Researcher: The target is ribosome hibernation promoting factor from the Bacteroidota/Chlorobiota group, possibly a single domain of it, and the binder is a nanobody.

Target sequence: MKINITARKFKAHDTLKEFIEAEVSSLNKFTDEIMDADVILSFQNSTNSQKTAEIILKVPGQILTATETTDDFPKSVSAVVEKLNRQIQKLKTKRNNH

Starting nanobody, our first template: QVQLVESGGGLVQPGRSLRLSCAASGYIFEYARMAWYRQAPGKQRELVASISSFGTTDYADSVKGRFTISRDNGKNTVYLQMNSLKPEDTAVYYCNVFSSKYWGQGTQVTVSS

The two are predicted to dock like this:
Amino acid sequence: MKINITARKFKAHDTLKEFIEAEVSSLNKFTDEIMDADVILSFQNSTNSQKTAEIILKVPGQILTATETTDDFPKSVSAVVEKLNRQIQKLKTKRNNH
Amino acid sequence: QVQLVESGGGLVQPGRSLRLSCAASGYIFEYARMAWYRQAPGKQRELVASISSFGTTDYADSVKGRFTISRDNGKNTVYLQMNSLKPEDTAVYYCNVFSSKYWGQGTQVTVSS
Repeated sequence: MKINITARKFKAHDTLKEFIEAEVSSLNKFTDEIMDADVILSFQNSTNSQKTAEIILKVPGQILTATETTDDFPKSVSAVVEKLNRQIQKLKTKRNNH
Repeated sequence: QVQLVESGGGLVQPGRSLRLSCAASGYIFEYARMAWYRQAPGKQRELVASISSFGTTDYADSVKGRFTISRDNGKNTVYLQMNSLKPEDTAVYYCNVFSSKYWGQGTQVTVSS
């Protein structure tokens, strides 16, 4: 799985990148093959207090996406990963049922 | 700085229970998925269980219904309750920040008559 991290209008520290890579990689070990993951970090407001994470997963035959905004990028990433894990579980159920 | 310290391993008879603990330090514990792995002699390390920061769990088929992973974020601790232990569960058990380079030192679990 290839992981691309884009931080809009700021530089993400290596510690944050490492956390994101671990959390996104966790999706690949429990589910079907994920080819690519694009992680987009942004601020929702001008005071930089609303921190949005968006993750776009390319899987065979479709794209899965989720977004969360919280006061902390690791928290937003964790919430997005939880949502994507649910979407992947639903996808596995559909594929097992044809 | 991430530190993981396992405890609670030991020698037990088949059918008995053990509870492993992993004391974690570092800010990433609150938001990180945490895992227990095990490695038996001559075998590859395998995932036993994981738990998200939201409490969502996943288990290897070989331990489903017997093992329970849990976490207490107030104590920065992850647990593995191991019931109905079998000789096949004999291994060194490791705490890990899931999908990362951060590992504990391991604790030995031996299930034998």

Modeller: Everything here is computed, not measured: the structures are modelled, and each mutant is judged by how a structure prediction model scores its interface, with no assay behind it.

Researcher: Start with K101->N in CDR3. What does the lysine do?

Modeller: K101 forms a salt bridge with the target's E18. The mutation is predicted to diminish binding, by a wide margin, so the template stays. The model no longer settles on a reliable pose, so there are no new contacts to read. Asparagine is polar but uncharged, so the likely problem is the loss of the positive charge facing E18.

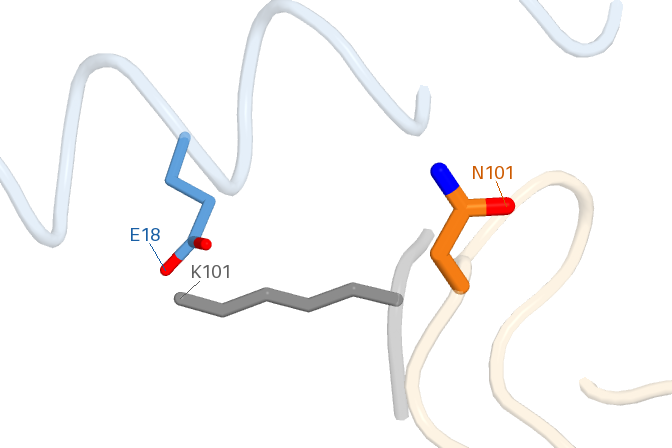
Close-up of K101->N laid onto the template's pose, with the old side chain in gray, the new one in orange and the target's E18 in blue. In every panel, a dashed line is a polar contact in that particular model; the discussion ignores those that don't recur across predictions.

Researcher: Next, T56->S in CDR2.

Modeller: T56 hydrogen-bonds to the target's E82. In the prediction the mutant comes out level with the template, which is kept. S56 makes the same hydrogen bond to E82. Both side chains carry a hydroxyl, and the methyl group that serine lacks seems to matter little here.

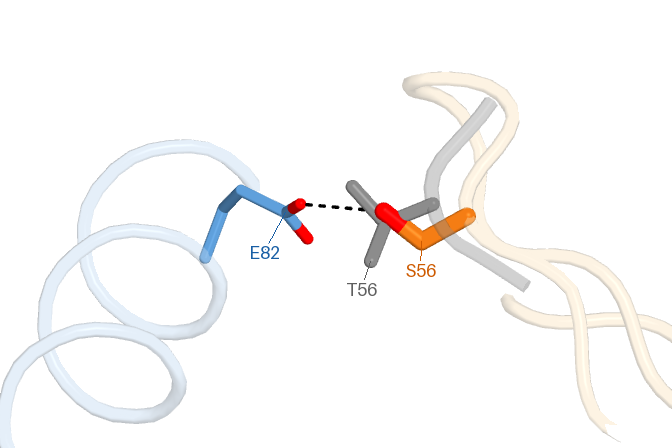
Close-up of T56->S beside the target's E82.

Researcher: Now three mutations in CDR3 together: F98->E/S100->N/Y102->F.

Modeller: F98 lies against the target's S26 and K29, S100 only grazes A22, and Y102 both contacts E18 and hydrogen-bonds to it. Predicted affinity is much lower for this mutant, and the template is unchanged. No trustworthy pose comes back. Swapping an aromatic ring for a charged glutamate and removing the tyrosine's hydroxyl could each hurt, but the trial can't separate the three mutations.

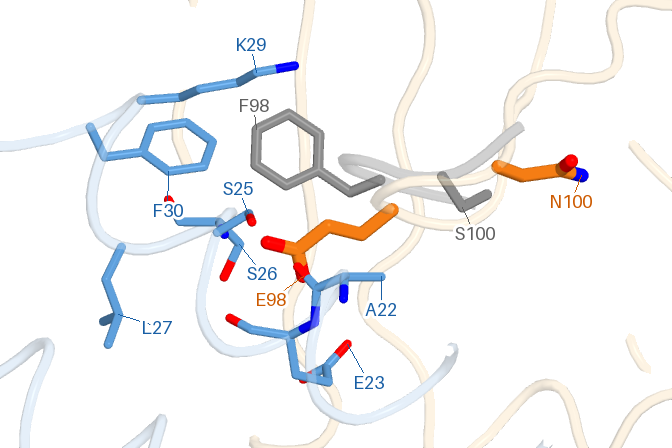
Close-up of F98->E and S100->N laid onto the template's pose, with the target's A22, E23, S25, S26, L27, K29 and F30.

Researcher: What about S99->N, also in CDR3?

Modeller: S99 is a small residue resting on the target's A22 and S25. The mutant comes out behind in the prediction, so the template holds. N99 still touches S25 and its side chain gains a hydrogen bond to that residue's backbone, but the contact with A22 is gone. A larger, more polar side chain probably suits the space beside an alanine less well, and the extra hydrogen bond doesn't make up for it.

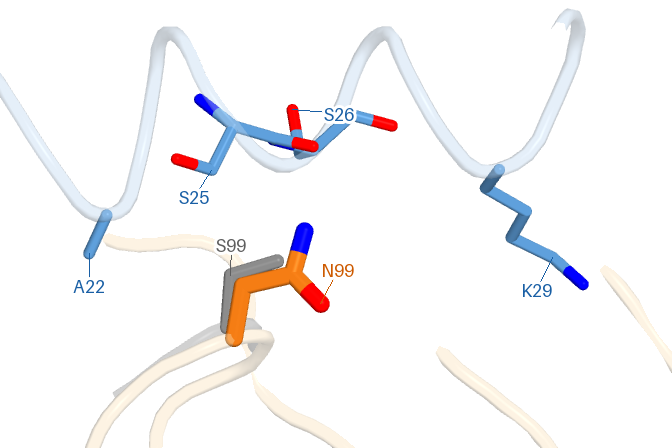
Close-up of S99->N near the target's A22, S25, S26 and K29.

Researcher: And S52->N in CDR2?

Modeller: S52 hydrogen-bonds to the target's E82. This mutation is predicted to diminish binding, and the template stays as it is. Yet N52 keeps a hydrogen bond to E82, so the contacts alone don't explain the drop. Asparagine's greater size may be a poor fit, but that is only a guess.

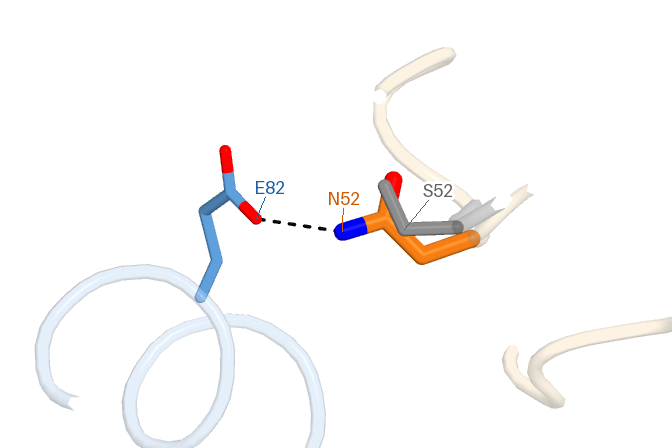
Close-up of S52->N beside the target's E82.

Researcher: Try Y31->T/S52->K/F54->S, across CDR1 and CDR2.

Modeller: Y31 covers the target's F19, P74 and K75, and its backbone hydrogen-bonds to S78. S52 hydrogen-bonds to E82, while F54 sits on S78, A79 and E82. The mutant falls far behind in the prediction, leaving the template in place. The modelled pose can't be relied on. Two aromatic side chains are lost at once, which probably strips away much of the nonpolar contact, though the share of each mutation is unknown.

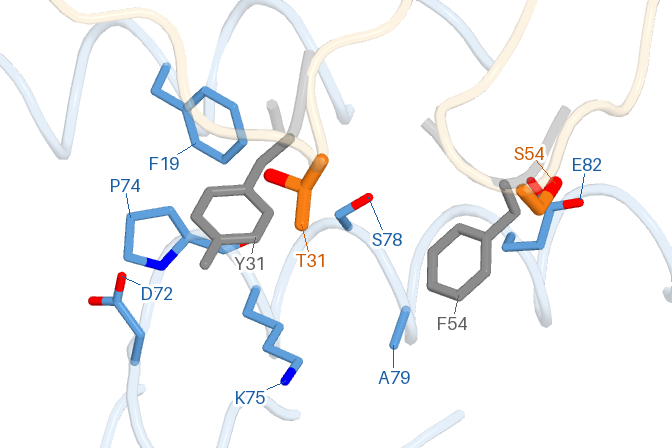
Close-up of Y31->T and F54->S laid onto the template's pose, with the target's F19, D72, P74, K75, S78, A79 and E82.

Researcher: Y27 in CDR1 looks peripheral. What does Y27->L do?

Modeller: Y27 makes only marginal contact with the target's D72. Even so, predicted affinity is far lower with leucine, and the template carries on. The model gives no dependable pose. Leucine lacks both the ring and the hydroxyl, but so slight a contact doesn't account for so large a loss.

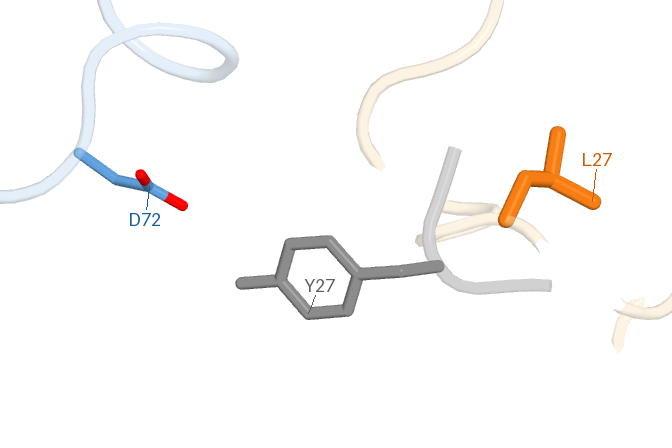
Close-up of Y27->L laid onto the template's pose, with the target's D72.

Researcher: Back to CDR3, with F98->Y alone.

Modeller: F98 rests on the target's S26 and K29. The swap makes no real difference to predicted affinity, so the template is retained. Y98 touches the same two residues. Both side chains are aromatic and close in size, and the added hydroxyl appears to be tolerated.

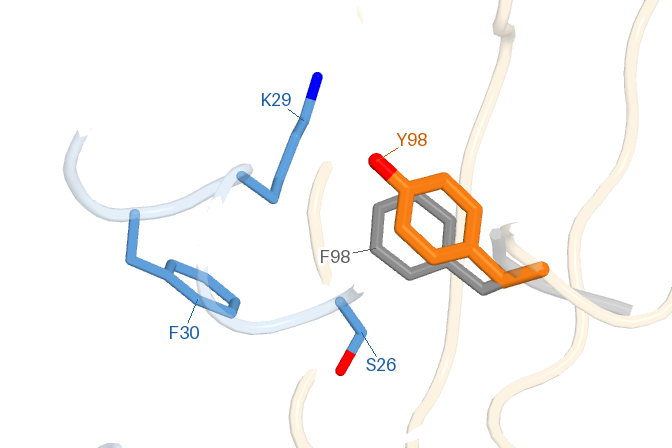
Close-up of F98->Y with the target's S26, K29 and F30.

Researcher: Return to the lysine: K101->Y.

Modeller: K101 is the residue paired with the target's E18 in a salt bridge. With tyrosine there, the mutant is predicted to bind much more weakly, and the template remains. Again no reliable pose emerges. Tyrosine could in principle offer a hydrogen bond, but like asparagine it has no positive charge to set against E18.

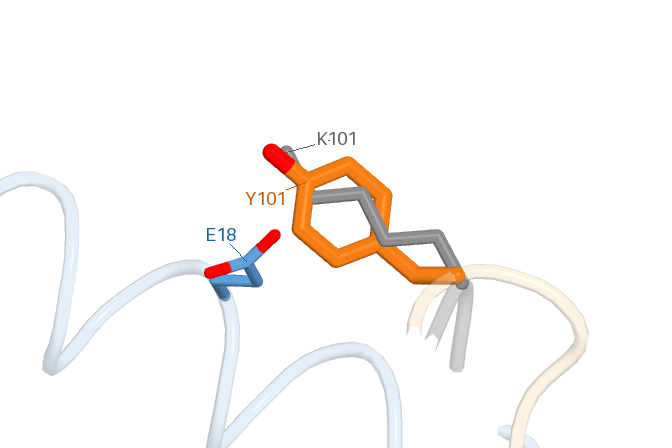
Close-up of K101->Y laid onto the template's pose, with the target's E18.

Researcher: Another triple: Y27->F/R33->I/F54->T.

Modeller: Y27 grazes the target's D72, R33 hydrogen-bonds to E23 through its backbone, and F54 covers S78, A79 and E82. Together the mutations are predicted to diminish binding severely, so the template doesn't move. The pose is too uncertain to interpret. Losing the aromatic ring at 54 is a plausible contributor, but the other two mutations can't be cleared.

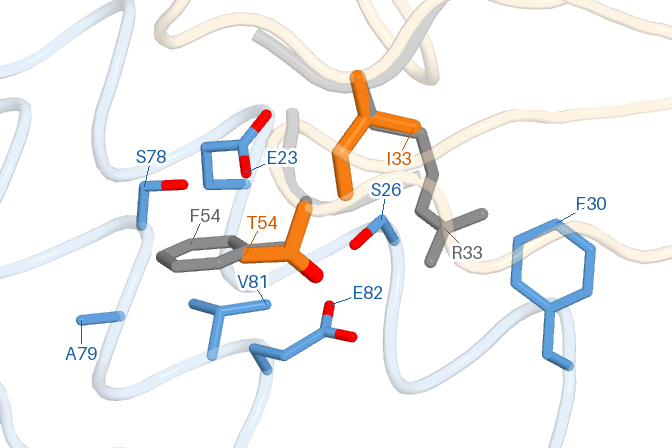
Close-up of R33->I and F54->T laid onto the template's pose, with the target's E23, S26, F30, S78, A79, V81 and E82.

Researcher: Then I28->F/F98->Y/S99->G, one mutation in CDR1 and two in CDR3.

Modeller: I28 sits on the target's F19, F98 on S26 and K29, and S99 on A22 and S25. This mutant comes out ahead in the prediction and becomes the new template. F28 reaches T15 as well as F19, Y98 keeps its contacts, and G99 only brushes A22. Y31, itself unchanged, also gains contact with S78. The larger aromatic ring at 28 may help, but the gain belongs to the three mutations jointly.

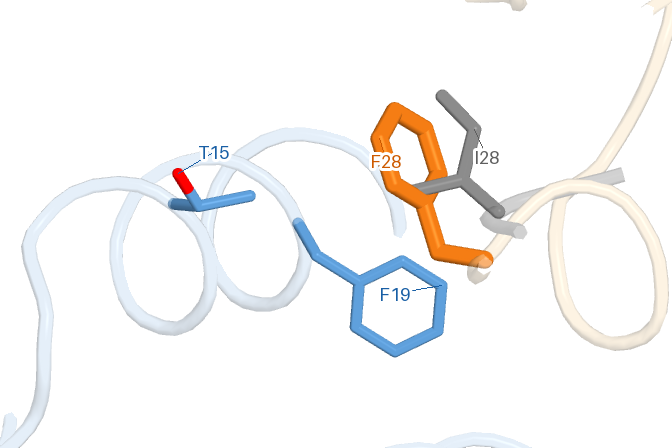
Close-up of I28->F with the target's T15 and F19.

Researcher: On that new template, G99->A.

Modeller: G99 has no side chain and barely meets the target's A22. Alanine is predicted to boost binding, so this mutant takes over as the template. A99 now makes proper contact with A22. The likely reason is that a single methyl group adds a little nonpolar surface against another alanine without asking for much room.

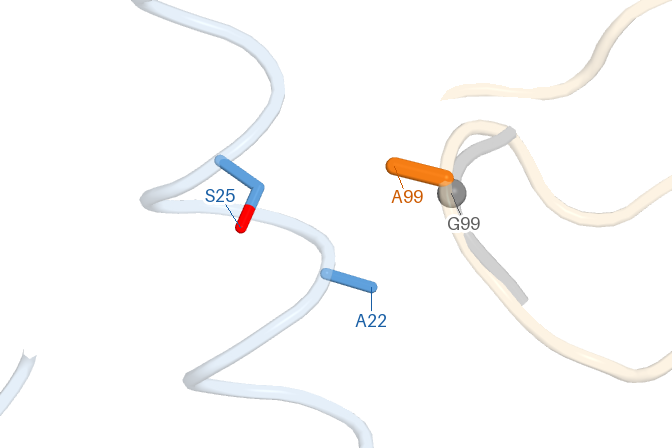
Close-up of G99->A with the target's A22 and S25.

Researcher: What happens with D58->S in CDR2?

Modeller: D58 lies against the target's K29 and forms a salt bridge with it. Predicted affinity is lower for the mutant, and the template is kept. S58 still hydrogen-bonds to K29, but serine is neutral, so the attraction between opposite charges is lost. That probably explains the decline.

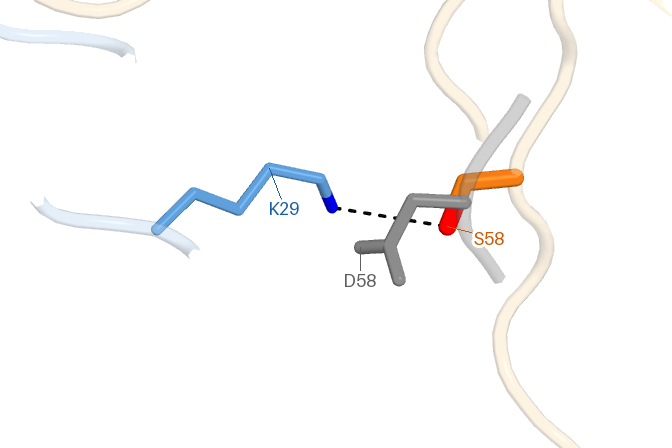
Close-up of D58->S beside the target's K29.

Researcher: Test position 28 by itself: F28->I, restoring the starting residue.

Modeller: In the current template F28 touches the target's T15, L16, F19 and P74. The reversal puts the mutant well behind in the prediction, and the template stands. I28 keeps F19 and P74 but loses T15 and L16. Isoleucine is also nonpolar, so what seems to count is the larger, aromatic side chain. This single change also supports a real role for F28 in the present template.

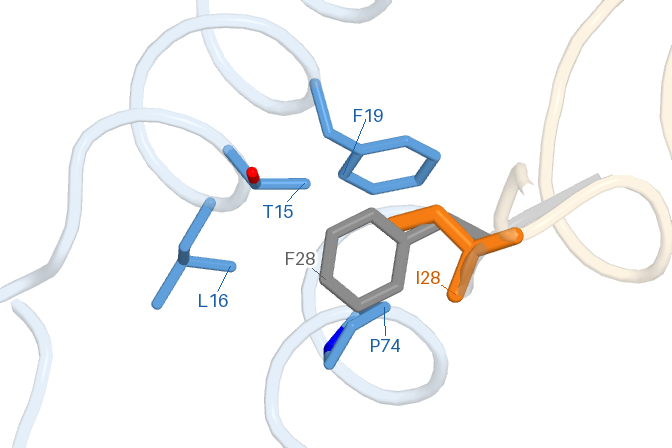
Close-up of F28->I with the target's T15, L16, F19 and P74.

Researcher: How about F28->W/Y31->F/F54->H?

Modeller: F28 covers T15, L16, F19 and P74 on the target. Y31 covers F19, P74 and K75, with a backbone hydrogen bond to S78, and F54 meets S78, A79 and E82. Predicted affinity drops sharply, and the template is untouched. No pose can be trusted. All three replacements are aromatic, so aromaticity alone isn't enough; size or polarity may matter, but the trial doesn't show at which position.

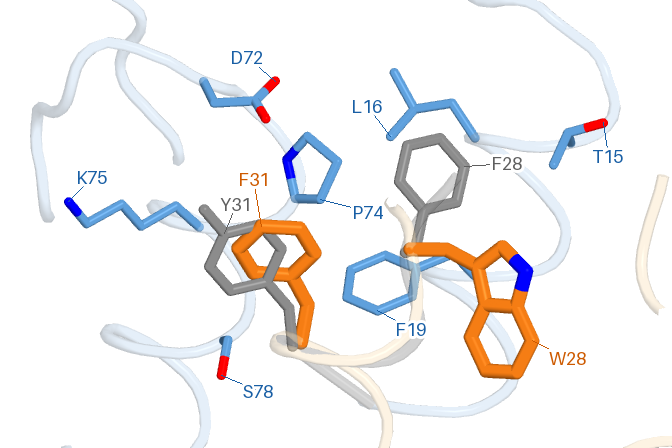
Close-up of F28->W and Y31->F laid onto the template's pose, with the target's T15, L16, F19, D72, P74, K75 and S78.

Researcher: And F28->S/T56->G/K101->R?

Modeller: F28 has the same four contacts, T56 now only skims the target's E82, and K101 holds its salt bridge with E18. The mutant is predicted to bind far more weakly, so the template is still the one to beat. The model offers no firm pose. Replacing phenylalanine with small, polar serine is a likely cause, given what isoleucine did there. Arginine keeps the positive charge, so this trial can't say whether it would serve at 101.

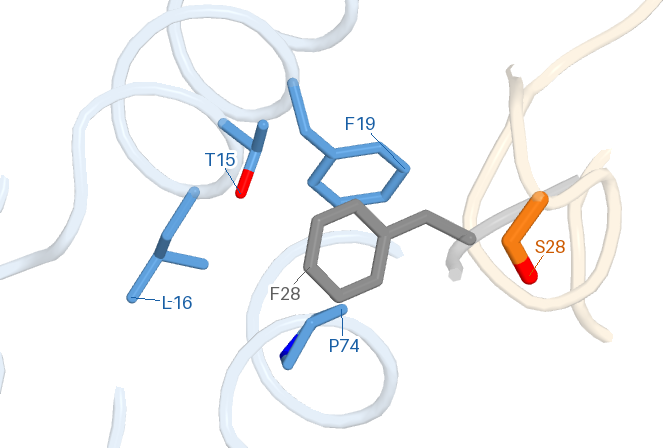
Close-up of F28->S with the target's T15, L16, F19 and P74.

Researcher: Which design finishes on top?

Modeller: The one carrying I28->F, F98->Y and S99->A relative to the start. It is predicted to bind better than the starting nanobody, though confidence in its modelled interface is only moderate.

Best design: QVQLVESGGGLVQPGRSLRLSCAASGYFFEYARMAWYRQAPGKQRELVASISSFGTTDYADSVKGRFTISRDNGKNTVYLQMNSLKPEDTAVYYCNVYASKYWGQGTQVTVSS

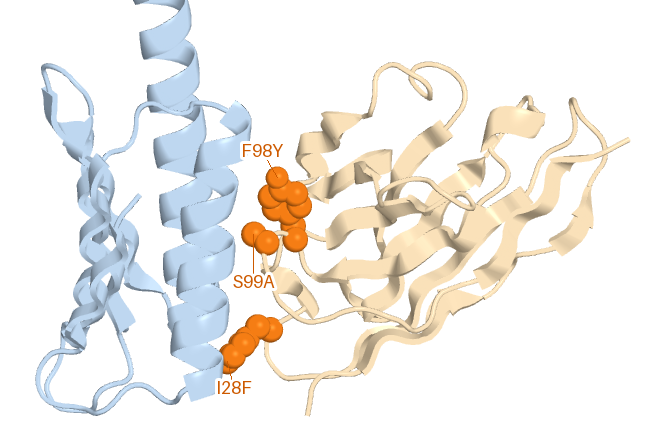
The whole final complex, with the target in pale blue, the binder in pale orange and the side chains that differ from the start as orange spheres.

Researcher: So what does this target want from a binder?

Modeller: The predictions favor a nonpolar, aromatic patch flanked by well-placed charges. At 28, phenylalanine suits the surface formed by T15, L16, F19 and P74; isoleucine is clearly poorer on the later template, while tryptophan and serine failed only in combinations. Y31 and F54 extend that patch over P74, K75, S78 and A79. Keeping them is the cautious choice, since they were only ever changed alongside other residues.

Researcher: And the charges?

Modeller: Keep a positive charge at 101 for E18, as both neutral replacements fail badly on their own, and a negative one at 58 for K29. Arginine at 101 remains unresolved.

Researcher: What about the rest of CDR3 and CDR2?

Modeller: At 98, phenylalanine and tyrosine are interchangeable beside S26 and K29; glutamate looks risky, but was tested only in company. At 99, go small and nonpolar against A22: alanine is favored over glycine, and asparagine did worse than serine. Near E82, serine is preferred to asparagine at 52, while 56 accepts serine or threonine. Leave Y27 alone too, even though its contacts don't explain why leucine costs so much. Above all, avoid giving up charge at 101 or aromatic bulk at 28, and don't assume that a preserved hydrogen bond means preserved affinity: N52 and S58 both kept one and were still predicted to be weaker.